Fitting a nanobody to an ester cyclase

Our story starts with a tyrosine on a beta strand of an ester cyclase from Sphingobacteriaceae. It offered a binder both an aromatic ring to lean on and a hydroxyl for hydrogen bonding, in a largely hydrophobic site dotted with acidic residues.

The target sequence was: MPDLQFKIDFIVASENQVASRLIFHCTPKAEFKGIPVNGRKVLFAEHVFYKLLDDKISEVSLLIDTDAIRAQISQ

The starting nanobody was: QVQLVESGGGLVQAGGSLRLSCAASGANLIVVKWTWFRQAPGKEREFVAAVYYNDDSATYLPSVKGRFTISRDNAKNTVYLQMSSLKPEDTAVYYCGGLVLIVGGRTELYKYWGQGTQVTVSS

Co-folded model of the target and the binder:
Amino acid sequence: MPDLQFKIDFIVASENQVASRLIFHCTPKAEFKGIPVNGRKVLFAEHVFYKLLDDKISEVSLLIDTDAIRAQISQ
Amino acid sequence: QVQLVESGGGLVQAGGSLRLSCAASGANLIVVKWTWFRQAPGKEREFVAAVYYNDDSATYLPSVKGRFTISRDNAKNTVYLQMSSLKPEDTAVYYCGGLVLIVGGRTELYKYWGQGTQVTVSS
Repeated sequence: MPDLQFKIDFIVASENQVASRLIFHCTPKAEFKGIPVNGRKVLFAEHVFYKLLDDKISEVSLLIDTDAIRAQISQ
Repeated sequence: QVQLVESGGGLVQAGGSLRLSCAASGANLIVVKWTWFRQAPGKEREFVAAVYYNDDSATYLPSVKGRFTISRDNAKNTVYLQMSSLKPEDTAVYYCGGLVLIVGGRTELYKYWGQGTQVTVSS
């Protein structure tokens, strides 16, 4: 995405975990997560949670607020 | 590409001070944990200090606690190591490490290391 813009809402990091909530304001060109965005600028959150063991990633959990994206393109 | 680059090393007399810096360069990155390690000739790499993105508290190798201070500037993607009351046993190559989020359509977490900066403490 050539116009990728994001802001950090928060990041919490510790020995065993990293948690982030990032706010994207960007223009996916066609389809994003099954949603036909078709070049519209959308604002949405991404949550990424990592569990760490000995500084290596043991689990990843990613959630993107696709409901917010759908609501924006339905208007 | 993400690069971590250390600076501020050099030769200093025992009892002296140095300030090391490490800057992360690259697009769309967030360093969530900074770590300093050191390695003296013939010895294994040794943890020195660490600090997190969201927390002012730091952890230190016991032998440097009270003499070294780690700090970071999230806006500049930079970590510092203020070294005071230096001793000959602090002589080593100092490396910074970073646990880095690379932000994109799929944000991913990676570990990076710098090339190191030499610190030499003469008696």

Every structure and binding effect here was predicted by computer, and none was measured in a laboratory. Numbering runs sequentially along each chain and follows no antibody scheme.

That tyrosine was the target's Tyr50, and the nanobody met it with CDR3, its third binding loop. CDR1 lay against target Phe6, Ile8 and Ile11, while CDR2 ran from Ile11 to Glu15. All mutations were in the nanobody, and each design was compared with the best so far, which I will call the baseline.

The first design changed Ile30 to Leu in CDR1, and predicted binding was reduced. Isoleucine had touched target Phe6, Ile8 and Ile11, but leucine lost Ile11. Moving the side chain's branch point probably spoiled the fit, and a new salt bridge from binder Lys33 to target Glu15 did not compensate.

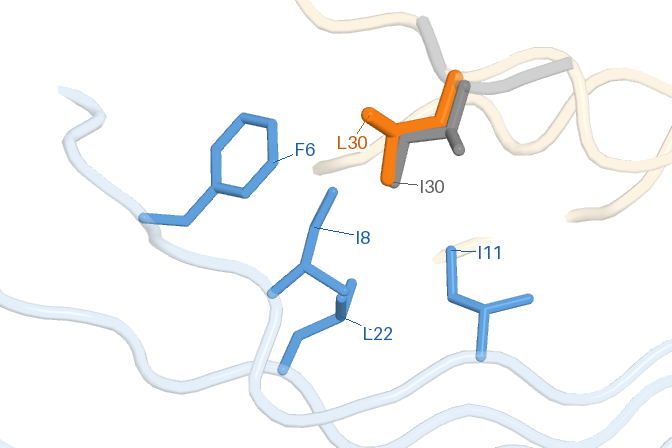
Ile30 to Leu, with the old side chain gray, the new one orange, and target Phe6, Ile8, Ile11 and Leu22 blue. Throughout, dashed lines are the polar contacts of just the one model drawn; some don't hold up in repeat predictions, and the text doesn't count them.

Next came Arg106 to Gly in CDR3, which improved predicted binding. Arginine had rested against target Leu62, whereas glycine made a backbone hydrogen bond to target Glu46. Glycine's flexibility may have let the loop turn toward that acid. This design became the baseline.

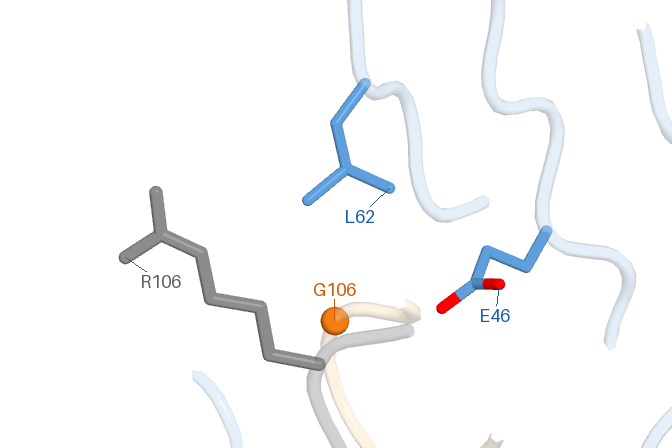
Arg106 to Gly, beside target Glu46 and Leu62.

Changing the binder's Asp55 to Ser in CDR2 left predicted binding essentially unchanged. Neither residue made a lasting contact with the target, so there was probably little to gain or lose. The aspartate stayed.

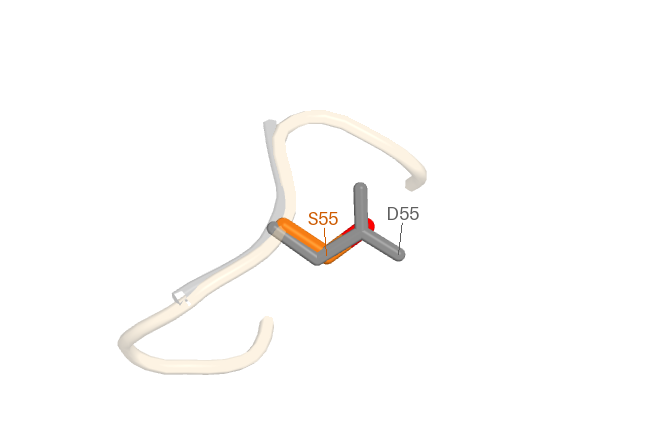
Binder Asp55 to Ser, with no target residue close enough to draw.

The next design paired Ile30 to Arg with Lys33 to Tyr in CDR1. Predicted binding was greatly reduced, and the nanobody could no longer be placed reliably. Arginine brought a charge to a position facing hydrophobic residues, while tyrosine removed a positive charge near target Asp55. Either could have been responsible.

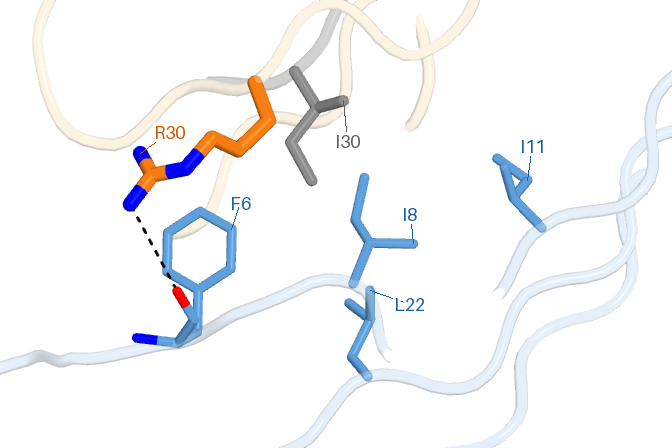
Ile30 to Arg, near target Phe6, Ile8, Ile11 and Leu22.

With Leu101 to Gly in CDR3, predicted binding was sharply reduced, and no dependable arrangement of the complex emerged. In this baseline the leucine had only grazed target Ile11, Ser20 and Tyr50, so its contacts hardly explain the loss. Perhaps it also supported the loop's shape.

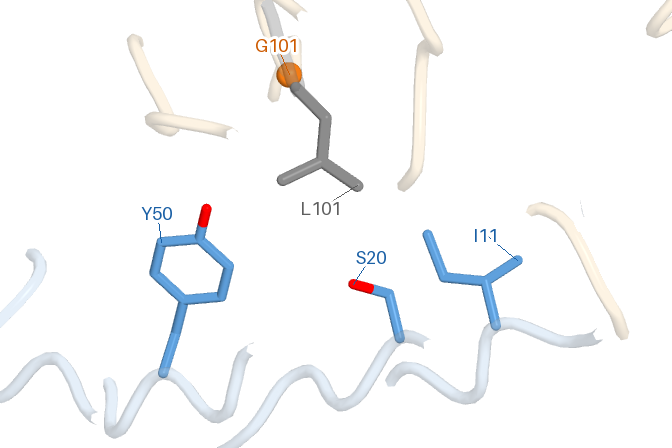
Leu101 to Gly, near target Ile11, Ser20 and Tyr50.

Gly105 to Trp and Glu108 to Pro came together in CDR3, and predicted binding was improved. Where glycine had merely brushed the surface, tryptophan lay against target Phe32 and Ile64. Proline, like the glutamate before it, only skimmed Tyr50. Binder Leu101 settled onto Tyr50, although other contacts were lost, including binder Lys111's salt bridge to target Asp55. Added hydrophobic burial, a stiffer loop or both could explain the gain. Both mutations joined Gly106 in the baseline.

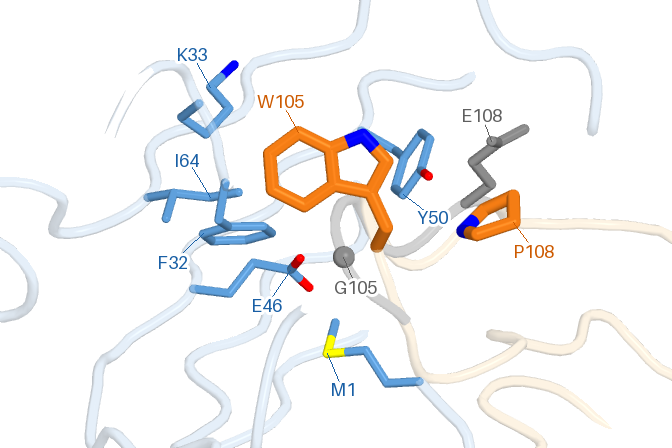
Gly105 to Trp and Glu108 to Pro, with target residues including Phe32, Glu46, Tyr50 and Ile64.

Then Asn54 to Asp in CDR2 was combined with Trp105 to Gly, and predicted binding was greatly reduced. Aspartate kept asparagine's contact with target Val12 and its hydrogen bond to the Ala13 backbone, and added Ile11. Glycine gave up target Phe32 and Ile64, and binder Gly106 and Thr107 lost their hydrogen bonds to Glu46. The visible damage lay in CDR3, but the pairing could not assign blame.

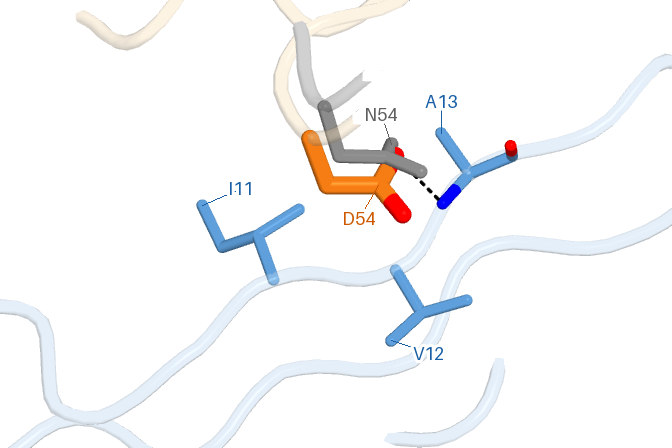
Asn54 to Asp, beside target Ile11, Val12 and Ala13.

Val103 to Pro in CDR3 left predicted binding about the same. Proline sat against the same target residues as valine, namely Phe6, Leu22 and Phe24, which suggested that another compact nonpolar residue could serve here. The baseline kept valine.

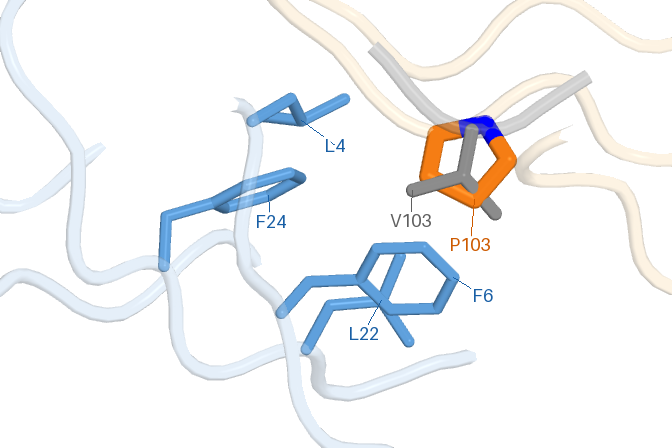
Val103 to Pro, among target Leu4, Phe6, Leu22 and Phe24.

At the same position, Val103 to Phe greatly reduced predicted binding. The ring kept target Phe6 and Leu22 and reached Ile8 and Ile11, but lost Phe24. Binder Leu109 also lost its backbone hydrogen bond to Tyr50. Phenylalanine was probably too large to sit there without disturbing the loop.

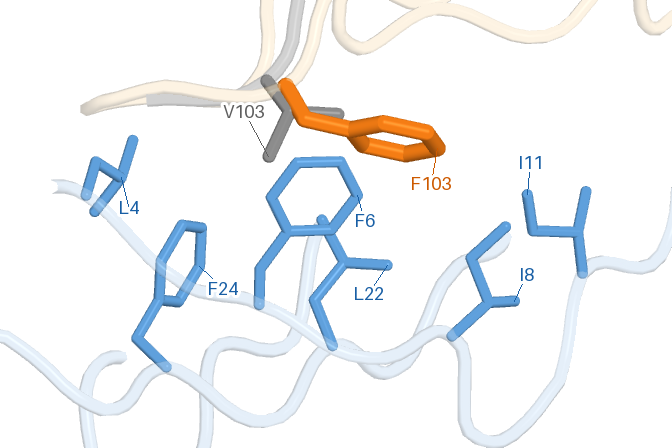
Val103 to Phe, with target residues including Phe6, Ile8, Ile11, Leu22 and Phe24.

Over in CDR2, Tyr53 to Pro left predicted binding much reduced. Proline retained the contact with target Ile11 and added Ala13, but the nanobody shifted on the target. Binder Ile30 slid from Ile11 toward Phe6 and Leu22, and Gly106 lost its bond to Glu46. Proline's constrained backbone may have reshaped CDR2 enough to unsettle the other loops.

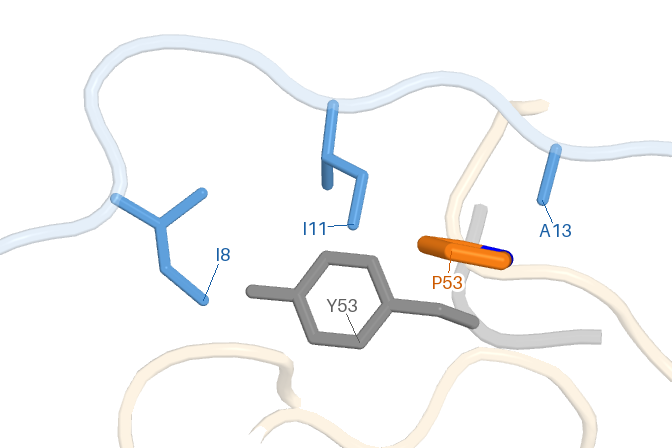
Tyr53 to Pro, near target Ile8, Ile11 and Ala13.

When Asn28 to Phe was paired with Lys33 to Arg in CDR1, predicted binding was effectively unchanged. Phenylalanine kept asparagine's contact with target Phe6 and extended to Leu4, while arginine preserved the salt bridge to target Asp55. The extra contact brought no net benefit, and neither mutation was retained.

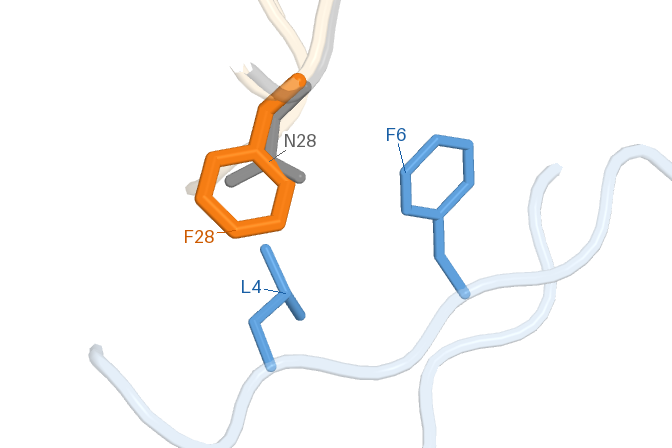
Asn28 to Phe, beside target Leu4 and Phe6.

Another design combined Asn28 to Gly with Trp105 to Gly, and predicted binding held roughly steady. Position 28 now only brushed target Phe6, the tryptophan's contacts vanished, and Gly106 lost its bond to Glu46. The contacts do not explain why this was tolerated, and it warns us against crediting tryptophan alone for the earlier gain. The baseline stood.

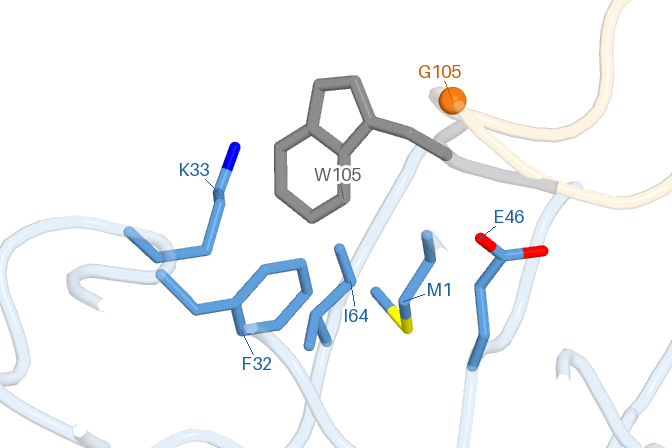
Trp105 to Gly, near target Met1, Phe32, Lys33, Glu46 and Ile64.

For Asn54 to Asp with Gly106 to Pro, predicted binding was about unchanged, and neither was kept. Aspartate again held target Val12 and the Ala13 backbone. Proline, which has no backbone amide hydrogen, lost the bond to Glu46, while binder Trp105 gained target Leu4 and Lys111 regained its salt bridge. So Asp54 and Gly105 had each been tolerated in other company, and their poor showing together may have depended on the combination.

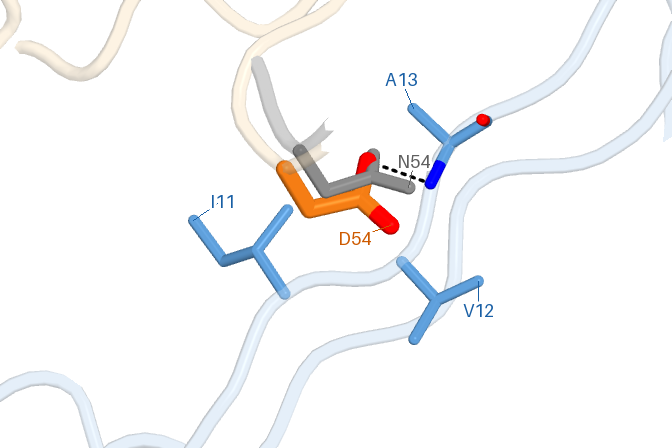
Asn54 to Asp, with target Ile11, Val12 and Ala13.

Back in CDR3, Leu101 to Phe reduced predicted binding. Leucine had leaned on Tyr50, and phenylalanine reached target Ile11, Val18, Ser20 and Val48 as well. Those contacts alone do not explain the result, though the ring may have crowded the space. Since glycine had also fared badly, an intermediate size seemed to suit this position.

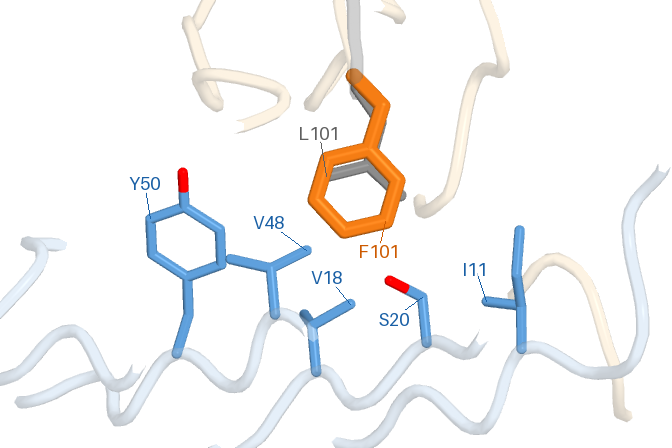
Leu101 to Phe, among target Ile11, Val18, Ser20, Val48 and Tyr50.

Further along the loop, Thr107 to Tyr sharply reduced predicted binding. Threonine had nestled against target Leu22 and Val48, hydrogen bonding to Glu46 and, through its backbone, to Tyr50. Tyrosine still bonded to Glu46 and touched Tyr50, but lost Leu22 and Val48. The backbone bonds from binder positions 106, 107 and 109 disappeared too, as though the ring had pried the loop away.

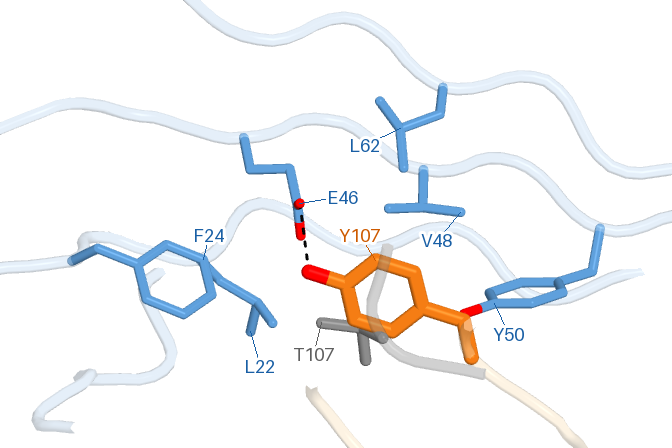
Thr107 to Tyr, with target residues including Leu22, Glu46, Val48 and Tyr50.

Asn54 to Leu was then tried with Thr107 to Trp. Predicted binding was greatly reduced, leaving no trustworthy model of the complex. Leucine's side chain could not hydrogen bond to target Ala13, and tryptophan was far bulkier than threonine. Crowding at 107 would fit the previous design, although the mutations were not separated.

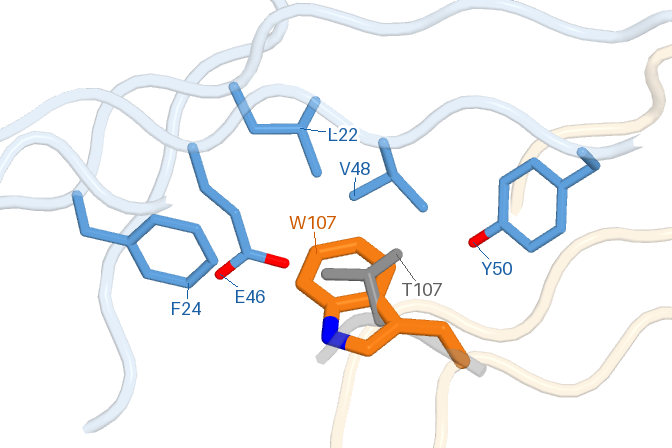
Thr107 to Trp, near target Leu22, Phe24, Glu46, Val48 and Tyr50.

With Tyr52 to Gly in CDR2, predicted binding was reduced. Tyrosine had covered target Ala13, Ser14 and Glu15 and hydrogen bonded to the Glu15 backbone, while glycine made no persistent contact. Nearby binder Asn54 also lost hold of Val12 and Ala13, so the ring probably helped seat its neighbor.

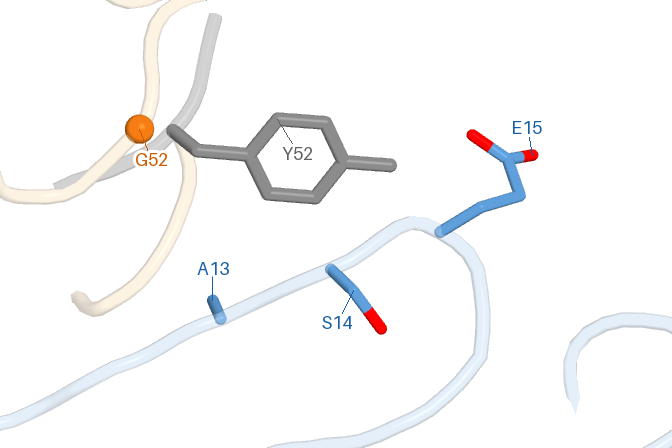
Tyr52 to Gly, beside target Ala13, Ser14 and Glu15.

The best design overall therefore carried Arg106 to Gly, Gly105 to Trp and Glu108 to Pro. Its predicted binding was greatly improved over the starting nanobody, and its interface was modelled with moderate confidence.

Its sequence was: QVQLVESGGGLVQAGGSLRLSCAASGANLIVVKWTWFRQAPGKEREFVAAVYYNDDSATYLPSVKGRFTISRDNAKNTVYLQMSSLKPEDTAVYYCGGLVLIVGWGTPLYKYWGQGTQVTVSS

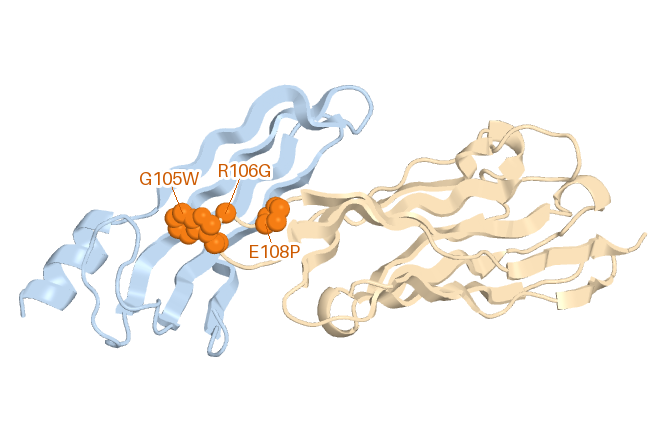
The final complex, with the target pale blue, the binder pale orange, and side chains that differ from the start as orange spheres.

So what did this target want from a binder? The predictions favored a CDR3 lying close to target Glu46 and Tyr50, with small Thr107 supplying both hydrogen bonds and a snug fit, and Leu109 holding Tyr50. They favored a medium-sized leucine at 101, a compact valine or proline at 103, and glycine over arginine at 106. Trp105 and Pro108 helped as a pair, with their separate shares unresolved.

In the other loops, the predictions favored isoleucine at 30 against target Ile8 and Ile11, and tyrosines at 52 and 53 along the stretch from Ile11 to Glu15. The best design also kept a hydrogen-bonding side chain at 54 and a positive charge at 33 facing target Asp55, though neither was tested alone. Position 28 appeared permissive.

The predictions argued against aromatic rings at 101, 103 and 107, glycine at 52 or 101, proline at 53 and leucine at 30. Above all, they favored side chains sized to let CDR3 keep its backbone against the target, even where a larger one would have touched more of the surface.